Scientist: Which surface of the bacterial D,D-heptose 1,7-bisphosphate phosphatase does this 92-residue minibinder cover?

The target: MNHAVFLDKDGTLLENIPYNVDPSRITFIAGVTEGLNVLKRMGYLLILISNQSGLAKGYFDEKALHIKLDALQTALTRERAGLDGMYYCPHHPDGTFEKYSMVCSCRKPRPGMLYRAAAEHDIDLSASWMIGDTLSDIEAGHRAGCKTILLSCPNTLHGASGATAEVTTFQDAVAAIRTSKI

The starting binder: MSKELKFFRKLLRILTKILAILQDAIEEFQNELREFSKEGGKNPFGFSEEDLKKMLKIMMSILQYFENMYPYVQMLKHEEKEEEEKKKKKKR

Predicted starting complex, target first:
């Protein structure tokens, strides 16, 4: 079975710009590309797990999102940090676009996207990690049986997140994963 | 690689496949229910919109049942792995 690092997009890999589908605006959080390269060399699959409620709210369509995600993958691949899978949840119960205005099992903090990735990539979730910047990310990872890392803002440690580790830099998230292998 | 750990690993793989199929089926059913409502309830089989909503609730309950099974099987696998590691240490 494979081991994975599941990754939130906004606030974890990229600077958080709400509903941003501009393929020319990709700003990585410091240390992300180097850290992902390390994780890939350690043998982890890198899997994106993203809530995309902008689809349900009608702010953009799937075509725009796919162009953005392709640009993200291209930028990561140039840095030898390409993703092995990408999963997004387009749903929101309060959305205005009827196709995605529903209750679902995939929207974080529910673990549905992690289960799907595990089925498709033969992942052992108990030997895998979820890195995210919100409590919804931590809860989704926890419910799936993953170890979890909360990436907090500097000087803002949650302390009660329930995460396996709480760190303020992506480099420290990678270090926590490396230390757990020893 | 004991038979027990291999069994639990296979069971977890089966559960993730069941969960993925149920997720897809539920989304597809919701899409069909929406189309049914738009077409004024054209249903040659006599199902009402209310009946279809009830079927959806049942499908979501089944999904929840398997979602609850997954962490239980993970706990059993974890306990078995710990017991096998204890046996290895005693035999050294």
């Amino acid at each position: 079975m494979n081991h994975a690092v599941f990754l939130d997009k906004d606030g974890t890999l990229l600077e958080n710009i709400p509903y941003n589908v501009d393929p020319s605006r990709i700003t990585f959080i410091a240390g992300v590309t180097e850290g992902l390269n390390v994780l890939k060399r350690m043998g982890y699959l890198l899997i994106l797990i993203s809530n995309q409620s902008g689809l349900a709210k009608g702010y953009f369509d799937e075509k725009a999102l796919h162009i953005k995600l392709d640009a993200l993958q291209t930028a990561l691949t140039r840095e030898r940090a390409g993703l092995d899978g990408m999963y997004y949840c387009p749903h929101h119960p309060d959305g205005t676009f009827e196709k995605y205005s529903m209750v679902c099992s995939c929207r974080k903090p529910r673990p549905g996207m992690l289960y799907r990735a595990a089925a498709e990539h033969d992942i052992d979730l108990s030997a895998s990690w979820m890195i995210g910047d919100t409590l919804s990310d931590i809860e989704a990872g926890h419910r799936a049986g993953c170890k979890t890392i909360l990436l907090s803002c500097p000087n803002t440690l949650h302390g009660a997140s329930g995460a396996t580790a709480e760190v303020t830099t992506f480099q420290d998230a990678v270090a926590a994963i490396r230390t757990s292998k020893i | 690689m004991s038979k027990e750990l291999k069994f639990f690993r296979k069971l977890l793989r089966i559960l993730t496949k069941i969960l993925a199929i149920l997720q897809d089926a539920i989304e597809e059913f919701q899409n069909e229910l929406r189309e049914f409502s738009k077409e004024g309830g054209k249903n040659p089989f006599g199902f009402s919109e209310e009946d279809l909503k009830k079927m959806l609730k049942i499908m979501m309950s089944i999904l929840q049942y398997f979602e609850n099974m997954y962490p239980y099987v993970q706990m059993l696998k974890h306990e078995e792995k710990e017991e096998e590691e204890k046996k290895k240490k005693k035999k050294r």

Colleague: Its two helices cover the target helix bearing Tyr115, Arg116, Ala118 and Ala119, plus neighboring loops. No binder here has been made or assayed, so structures and outcomes alike are predictions.

Scientist: Should the binder swaps D24N+E67S+K77Q be avoided?

Colleague: Yes, predicted binding drops. Binder Asp24, Glu67 and Lys77 form salt bridges with target Arg116, Arg110 and Asp124, respectively. Neutralizing them together may cost too much attraction, but the mutant has no reliable pose to show which matters.

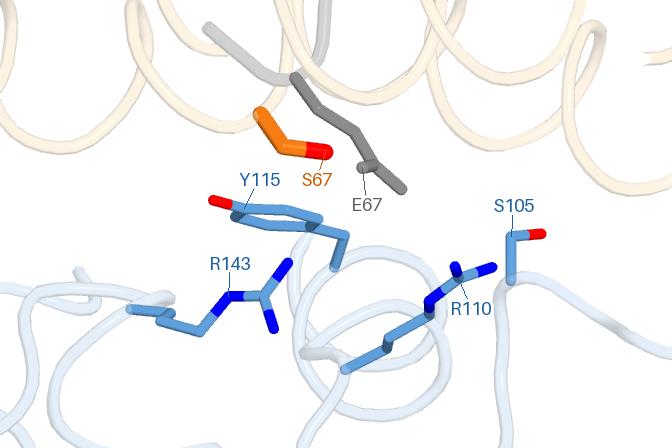
E67S near target Arg110 and Tyr115, with the old side chain gray, the new one orange and target residues blue. Throughout, dashed lines are the polar contacts of just the one model drawn; the text counts only contacts that most of the models share.

Scientist: Is Q30M+E67L stronger, weaker or unchanged?

Colleague: Predicted weaker, with uncertain placement. Binder Gln30 hydrogen-bonds to the target's Val103 backbone. Methionine can't replace that bond, nor can leucine pair with target Arg110.

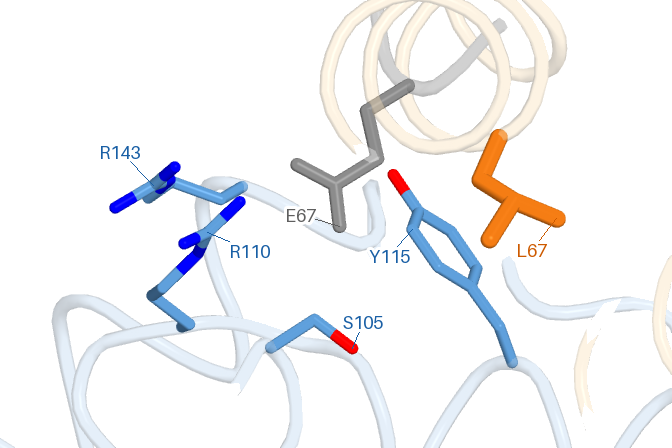
E67L, overlaid on the earlier pose, near target Arg110 and Tyr115.

Scientist: Should I worry about R13W+L19W?

Colleague: No, it seems to leave predicted binding alone. On the first helix, Trp13 trades arginine's salt bridge with target Asp122 for packing and a hydrogen bond to the Ala118 backbone. Trp19 keeps leucine's contact with target Tyr115 and adds Ser105 and Gly112, but binder Gln23 loses Gly112. Gains and losses may cancel, and the starting design remains the incumbent.

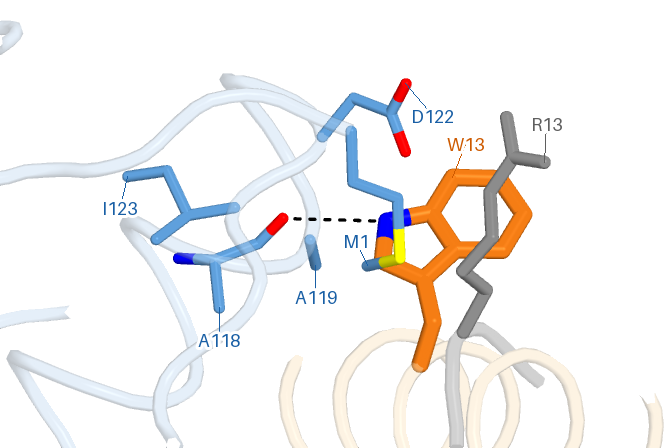
R13W near target Met1, Ala118 and Asp122.

Scientist: If I order E27L+Q74D, will it bind better or worse?

Colleague: Worse, as modelled, and its position is unresolved. Leucine can't keep binder Glu27's hydrogen bond to target His91. Aspartate adds charge where binder Gln74 only grazes target Ala144 and Gly145. Either could be responsible.

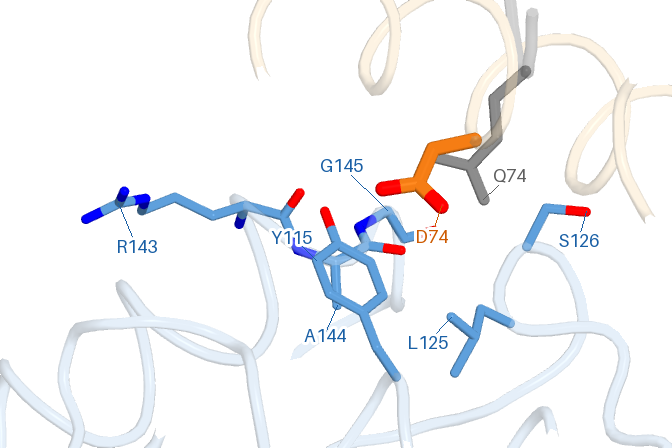
Q74D, overlaid on the earlier pose, near target Ala144 and Gly145.

Scientist: Is T16N+E27Q+L63A one to avoid?

Colleague: Yes, binding is expected to fall. Binder Thr16 rests on target Ala118 and Ala119, a nonpolar patch that may suit asparagine poorly. Glu27 also loses its charge, and Leu63 shrinks beside target Ser105. No dependable pose separates these effects.

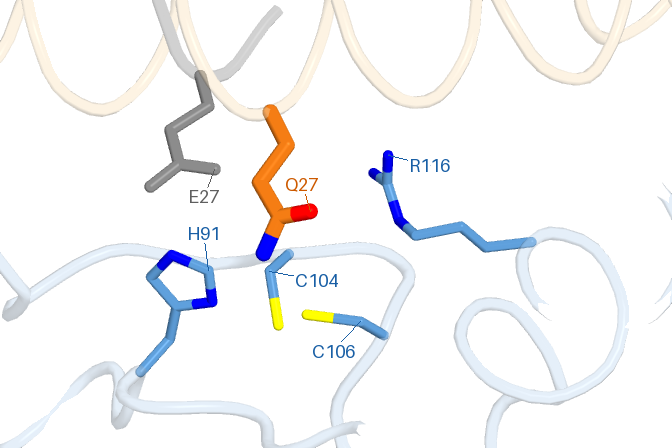
E27Q, overlaid on the earlier pose, near target His91 and Arg116.

Scientist: Which bin takes P71E: stronger, weaker or no change?

Colleague: Stronger, by prediction. Pro71, in the binder's second helix, has no steady target contact, whereas Glu71 forms a salt bridge with target Arg143. Removing proline may also regularize the helix. Binder Tyr70 and Gln74 gain hydrogen bonds to the target backbone at Ala144 and Gly145, though Glu27 and Gln30 lose theirs. This becomes the incumbent.

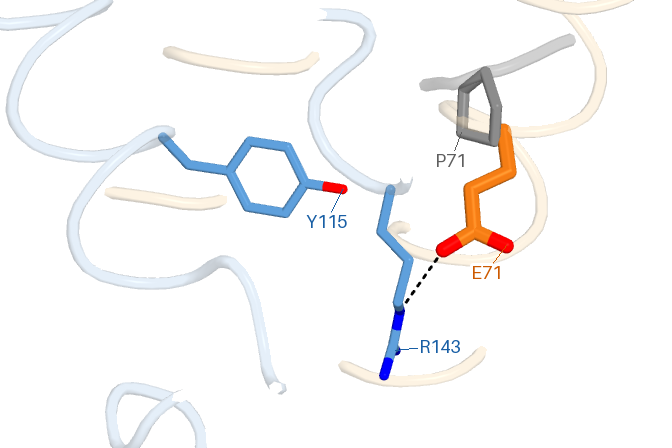
P71E near target Tyr115 and Arg143.

Scientist: Could R34K+L63D+Q74E wreck binding?

Colleague: Yes, it is predicted to worsen sharply, leaving no trustworthy pose. Binder Arg34 lies against target Glu98 and Lys99, and lysine at least keeps its charge. Glutamate can't donate Gln74's hydrogen bonds to the target backbone, and aspartate puts charge in place of nonpolar Leu63. Those are plausible costs, though neither is isolated.

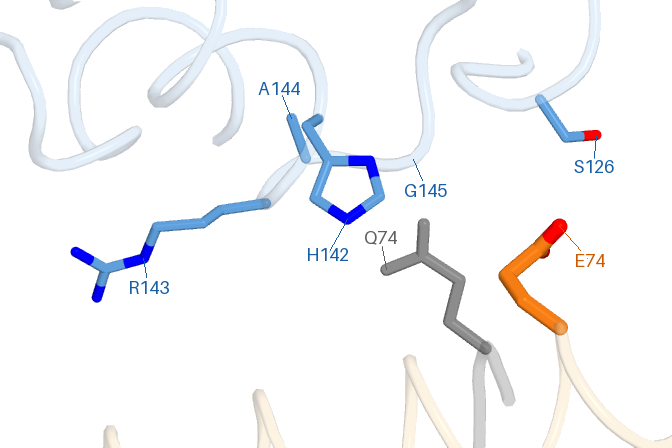
Q74E, overlaid on the earlier pose, near target Arg143 and Gly145.

Scientist: Would L19E+M60F be a better or worse order than the incumbent?

Colleague: Far worse, computationally. Glutamate replaces binder Leu19 against target Tyr115, probably burying a charge. Phenylalanine adds rigid bulk where binder Met60 skims target Val103 and Arg110. The new contacts can't be determined.

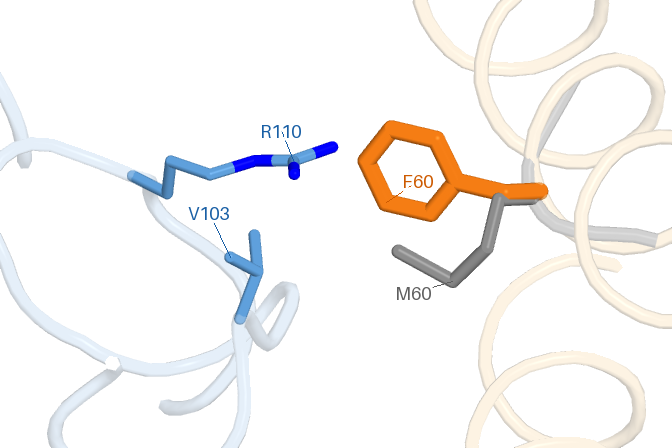
M60F, overlaid on the earlier pose, near target Val103 and Arg110.

Scientist: Should I steer clear of R13N+E67N?

Colleague: Yes, predicted binding plunges and the placement is unclear. Short, neutral asparagines can't form the salt bridges to target Asp122 and Arg110. Every mutant lacking Glu67 so far fares worse, suggesting it matters, although each carries other swaps.

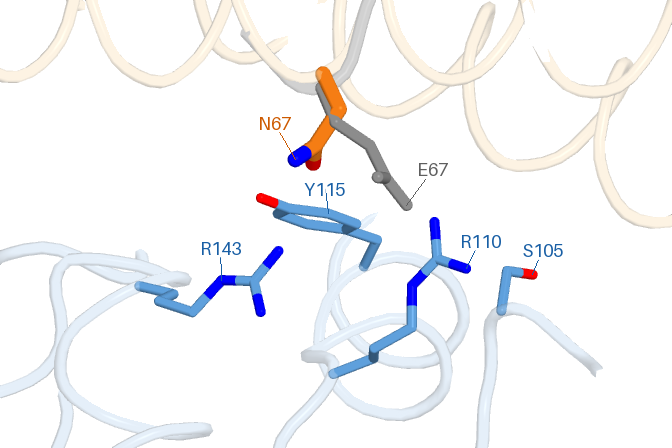
E67N, overlaid on the earlier pose, near target Arg110 and Tyr115.

Scientist: Does K17R count as stronger, weaker or unchanged?

Colleague: About unchanged in the model. Binder Lys17 just brushes target Ala119, and arginine keeps the charge while only brushing Asp122 too. This looks like a peripheral position, and the swap isn't kept.

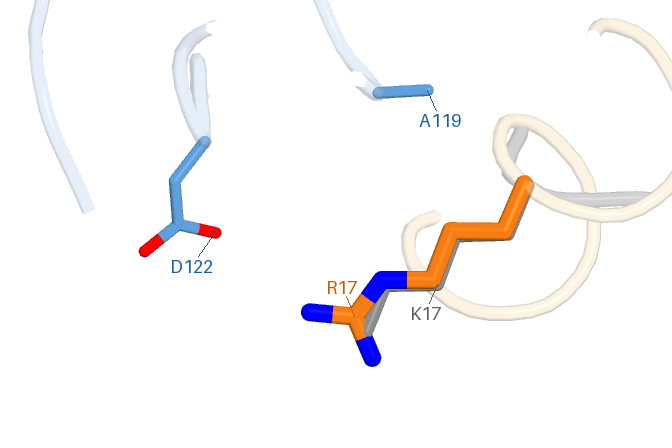
K17R near target Ala119 and Asp122.

Scientist: Is Y70G cause for concern?

Colleague: Yes, binding is predicted to fall steeply, with no settled pose. Binder Tyr70 sits against target Tyr115 and Ala144 and hydrogen-bonds to the latter's backbone. Glycine removes the whole side chain, probably leaving a gap and loosening the helix.

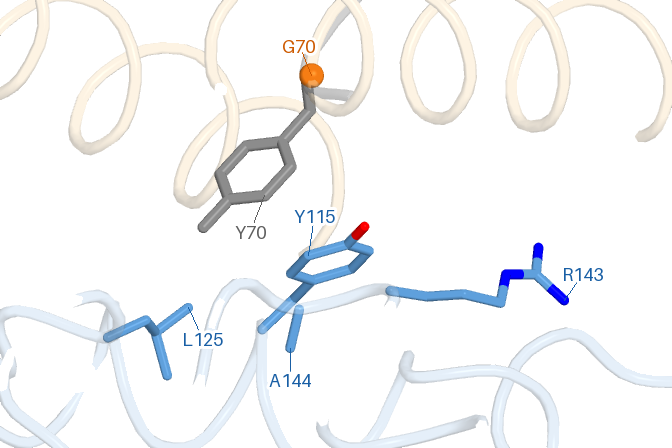
Y70G, overlaid on the earlier pose, near target Tyr115 and Ala144.

Scientist: I'm weighing an order for Q74Y. Better or worse?

Colleague: Much worse, by prediction. Binder Gln74 hydrogen-bonds to the target backbone at Arg143 and Gly145. A bulky ring may not fit that close approach, though the pose is too uncertain to confirm it.

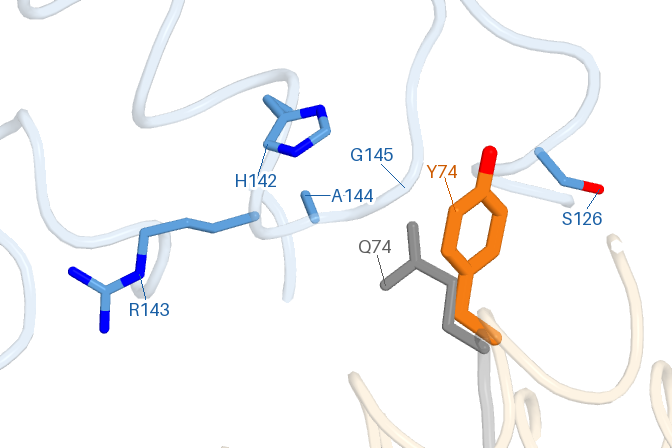
Q74Y near target Arg143, Ala144 and Gly145.

Scientist: Should K38Q+Y70E be avoided?

Colleague: Yes, expected binding drops heavily, without a credible pose. Binder Lys38 now hardly reaches target Glu98, so I suspect position 70, where a charge replaces the ring against target Tyr115.

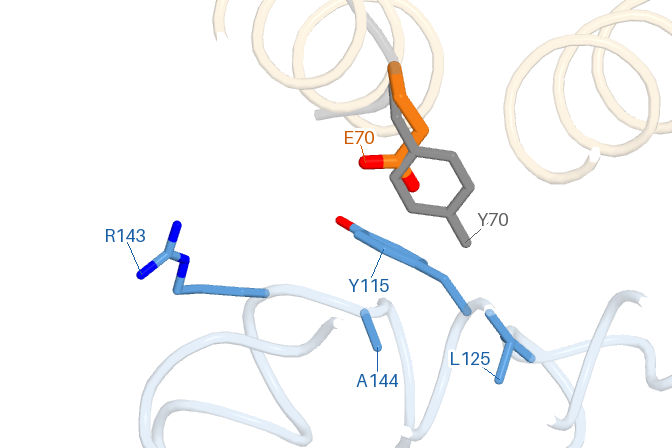
Y70E, overlaid on the earlier pose, near target Tyr115 and Ala144.

Scientist: Sort T16I+D24N+R34Y: stronger, weaker or no change?

Colleague: Predicted far stronger, making it the incumbent. Where binder Thr16 touches only target Ala118, Ile16 also reaches Ala119 and Leu125, plausibly covering that nonpolar patch better. Asn24 trades the salt bridge with target Arg116 for a hydrogen bond, and Tyr34 keeps target Lys99 while giving up Glu98. No swap earns sole credit, but D24N, also in the first mutant, is evidently tolerable here.

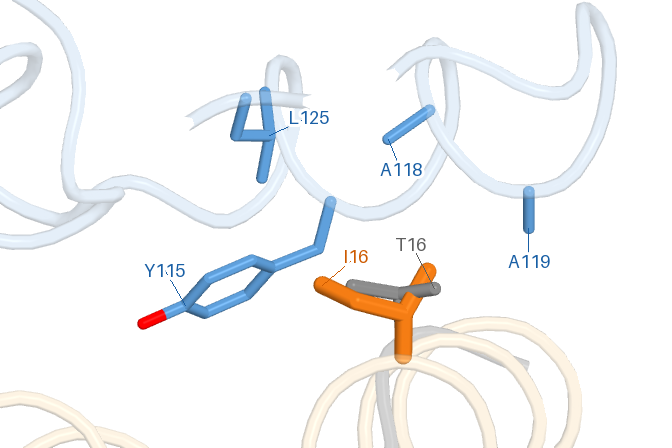
T16I near target Ala118, Ala119 and Leu125.

Scientist: Should Y70I+Q74N worry me?

Colleague: No, it should enhance predicted binding, and it becomes the incumbent. Ile70 keeps tyrosine's packing against target Tyr115 but loses Ala144. Binder Gln74 by now only skirts the target, as does Asn74. Binder Arg9 regains target Met1, and Gln23 shifts its packing from Gly112 to Arg116. These contacts don't clearly explain the gain, but position 70 apparently needn't be aromatic.

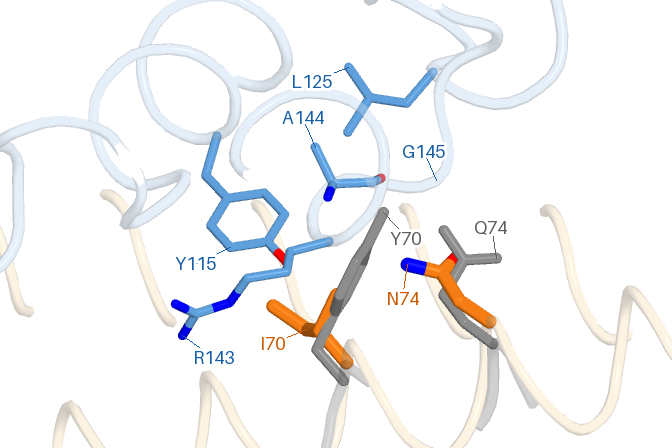
Y70I+Q74N near target Tyr115, Ala144 and Gly145.

Scientist: Would ordering E27R+I70F get me a better or worse binder?

Colleague: A far worse one, as predicted. Binder Glu27 now forms a salt bridge with target Arg116. Arginine puts like charges together, and binder Asn24's hydrogen bond to Arg116 disappears too. Phe70 keeps target Tyr115 and adds Ala144, so repulsion is the likelier cause.

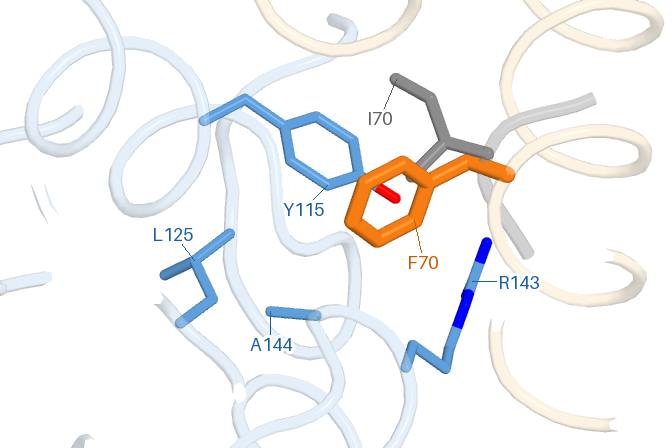
I70F near target Tyr115 and Ala144.

Scientist: Which design is best overall?

Colleague: The one carrying T16I+D24N+R34Y+Y70I+P71E+Q74N, predicted to bind far better than the start, with a confidently modelled interface.

Its sequence: MSKELKFFRKLLRILIKILAILQNAIEEFQNELYEFSKEGGKNPFGFSEEDLKKMLKIMMSILQYFENMIEYVNMLKHEEKEEEEKKKKKKR

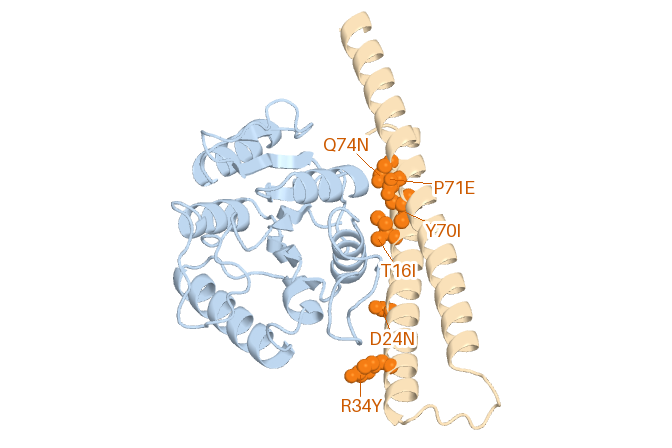
The final complex, with the target pale blue, the binder pale orange and changed side chains as orange spheres.

Scientist: So what does this target want from a binder?

Colleague: The predictions favor a nonpolar center: binder Ile16, Leu19 and Ile70 against target Tyr115, with Ile16 also covering Ala118 and Ala119. Around it, they favor binder Glu27, Glu67 and Glu71 facing target Arg116, Arg110 and Arg143, respectively. Binder Arg13 pairs with target Asp122, while Gln23 and Asn24 supply hydrogen bonds. They disfavor glycine at binder position 70 and tyrosine at 74. From combined swaps, and so less certainly, they also argue against charge in the nonpolar center, losing Glu67, and a positive residue facing target Arg116.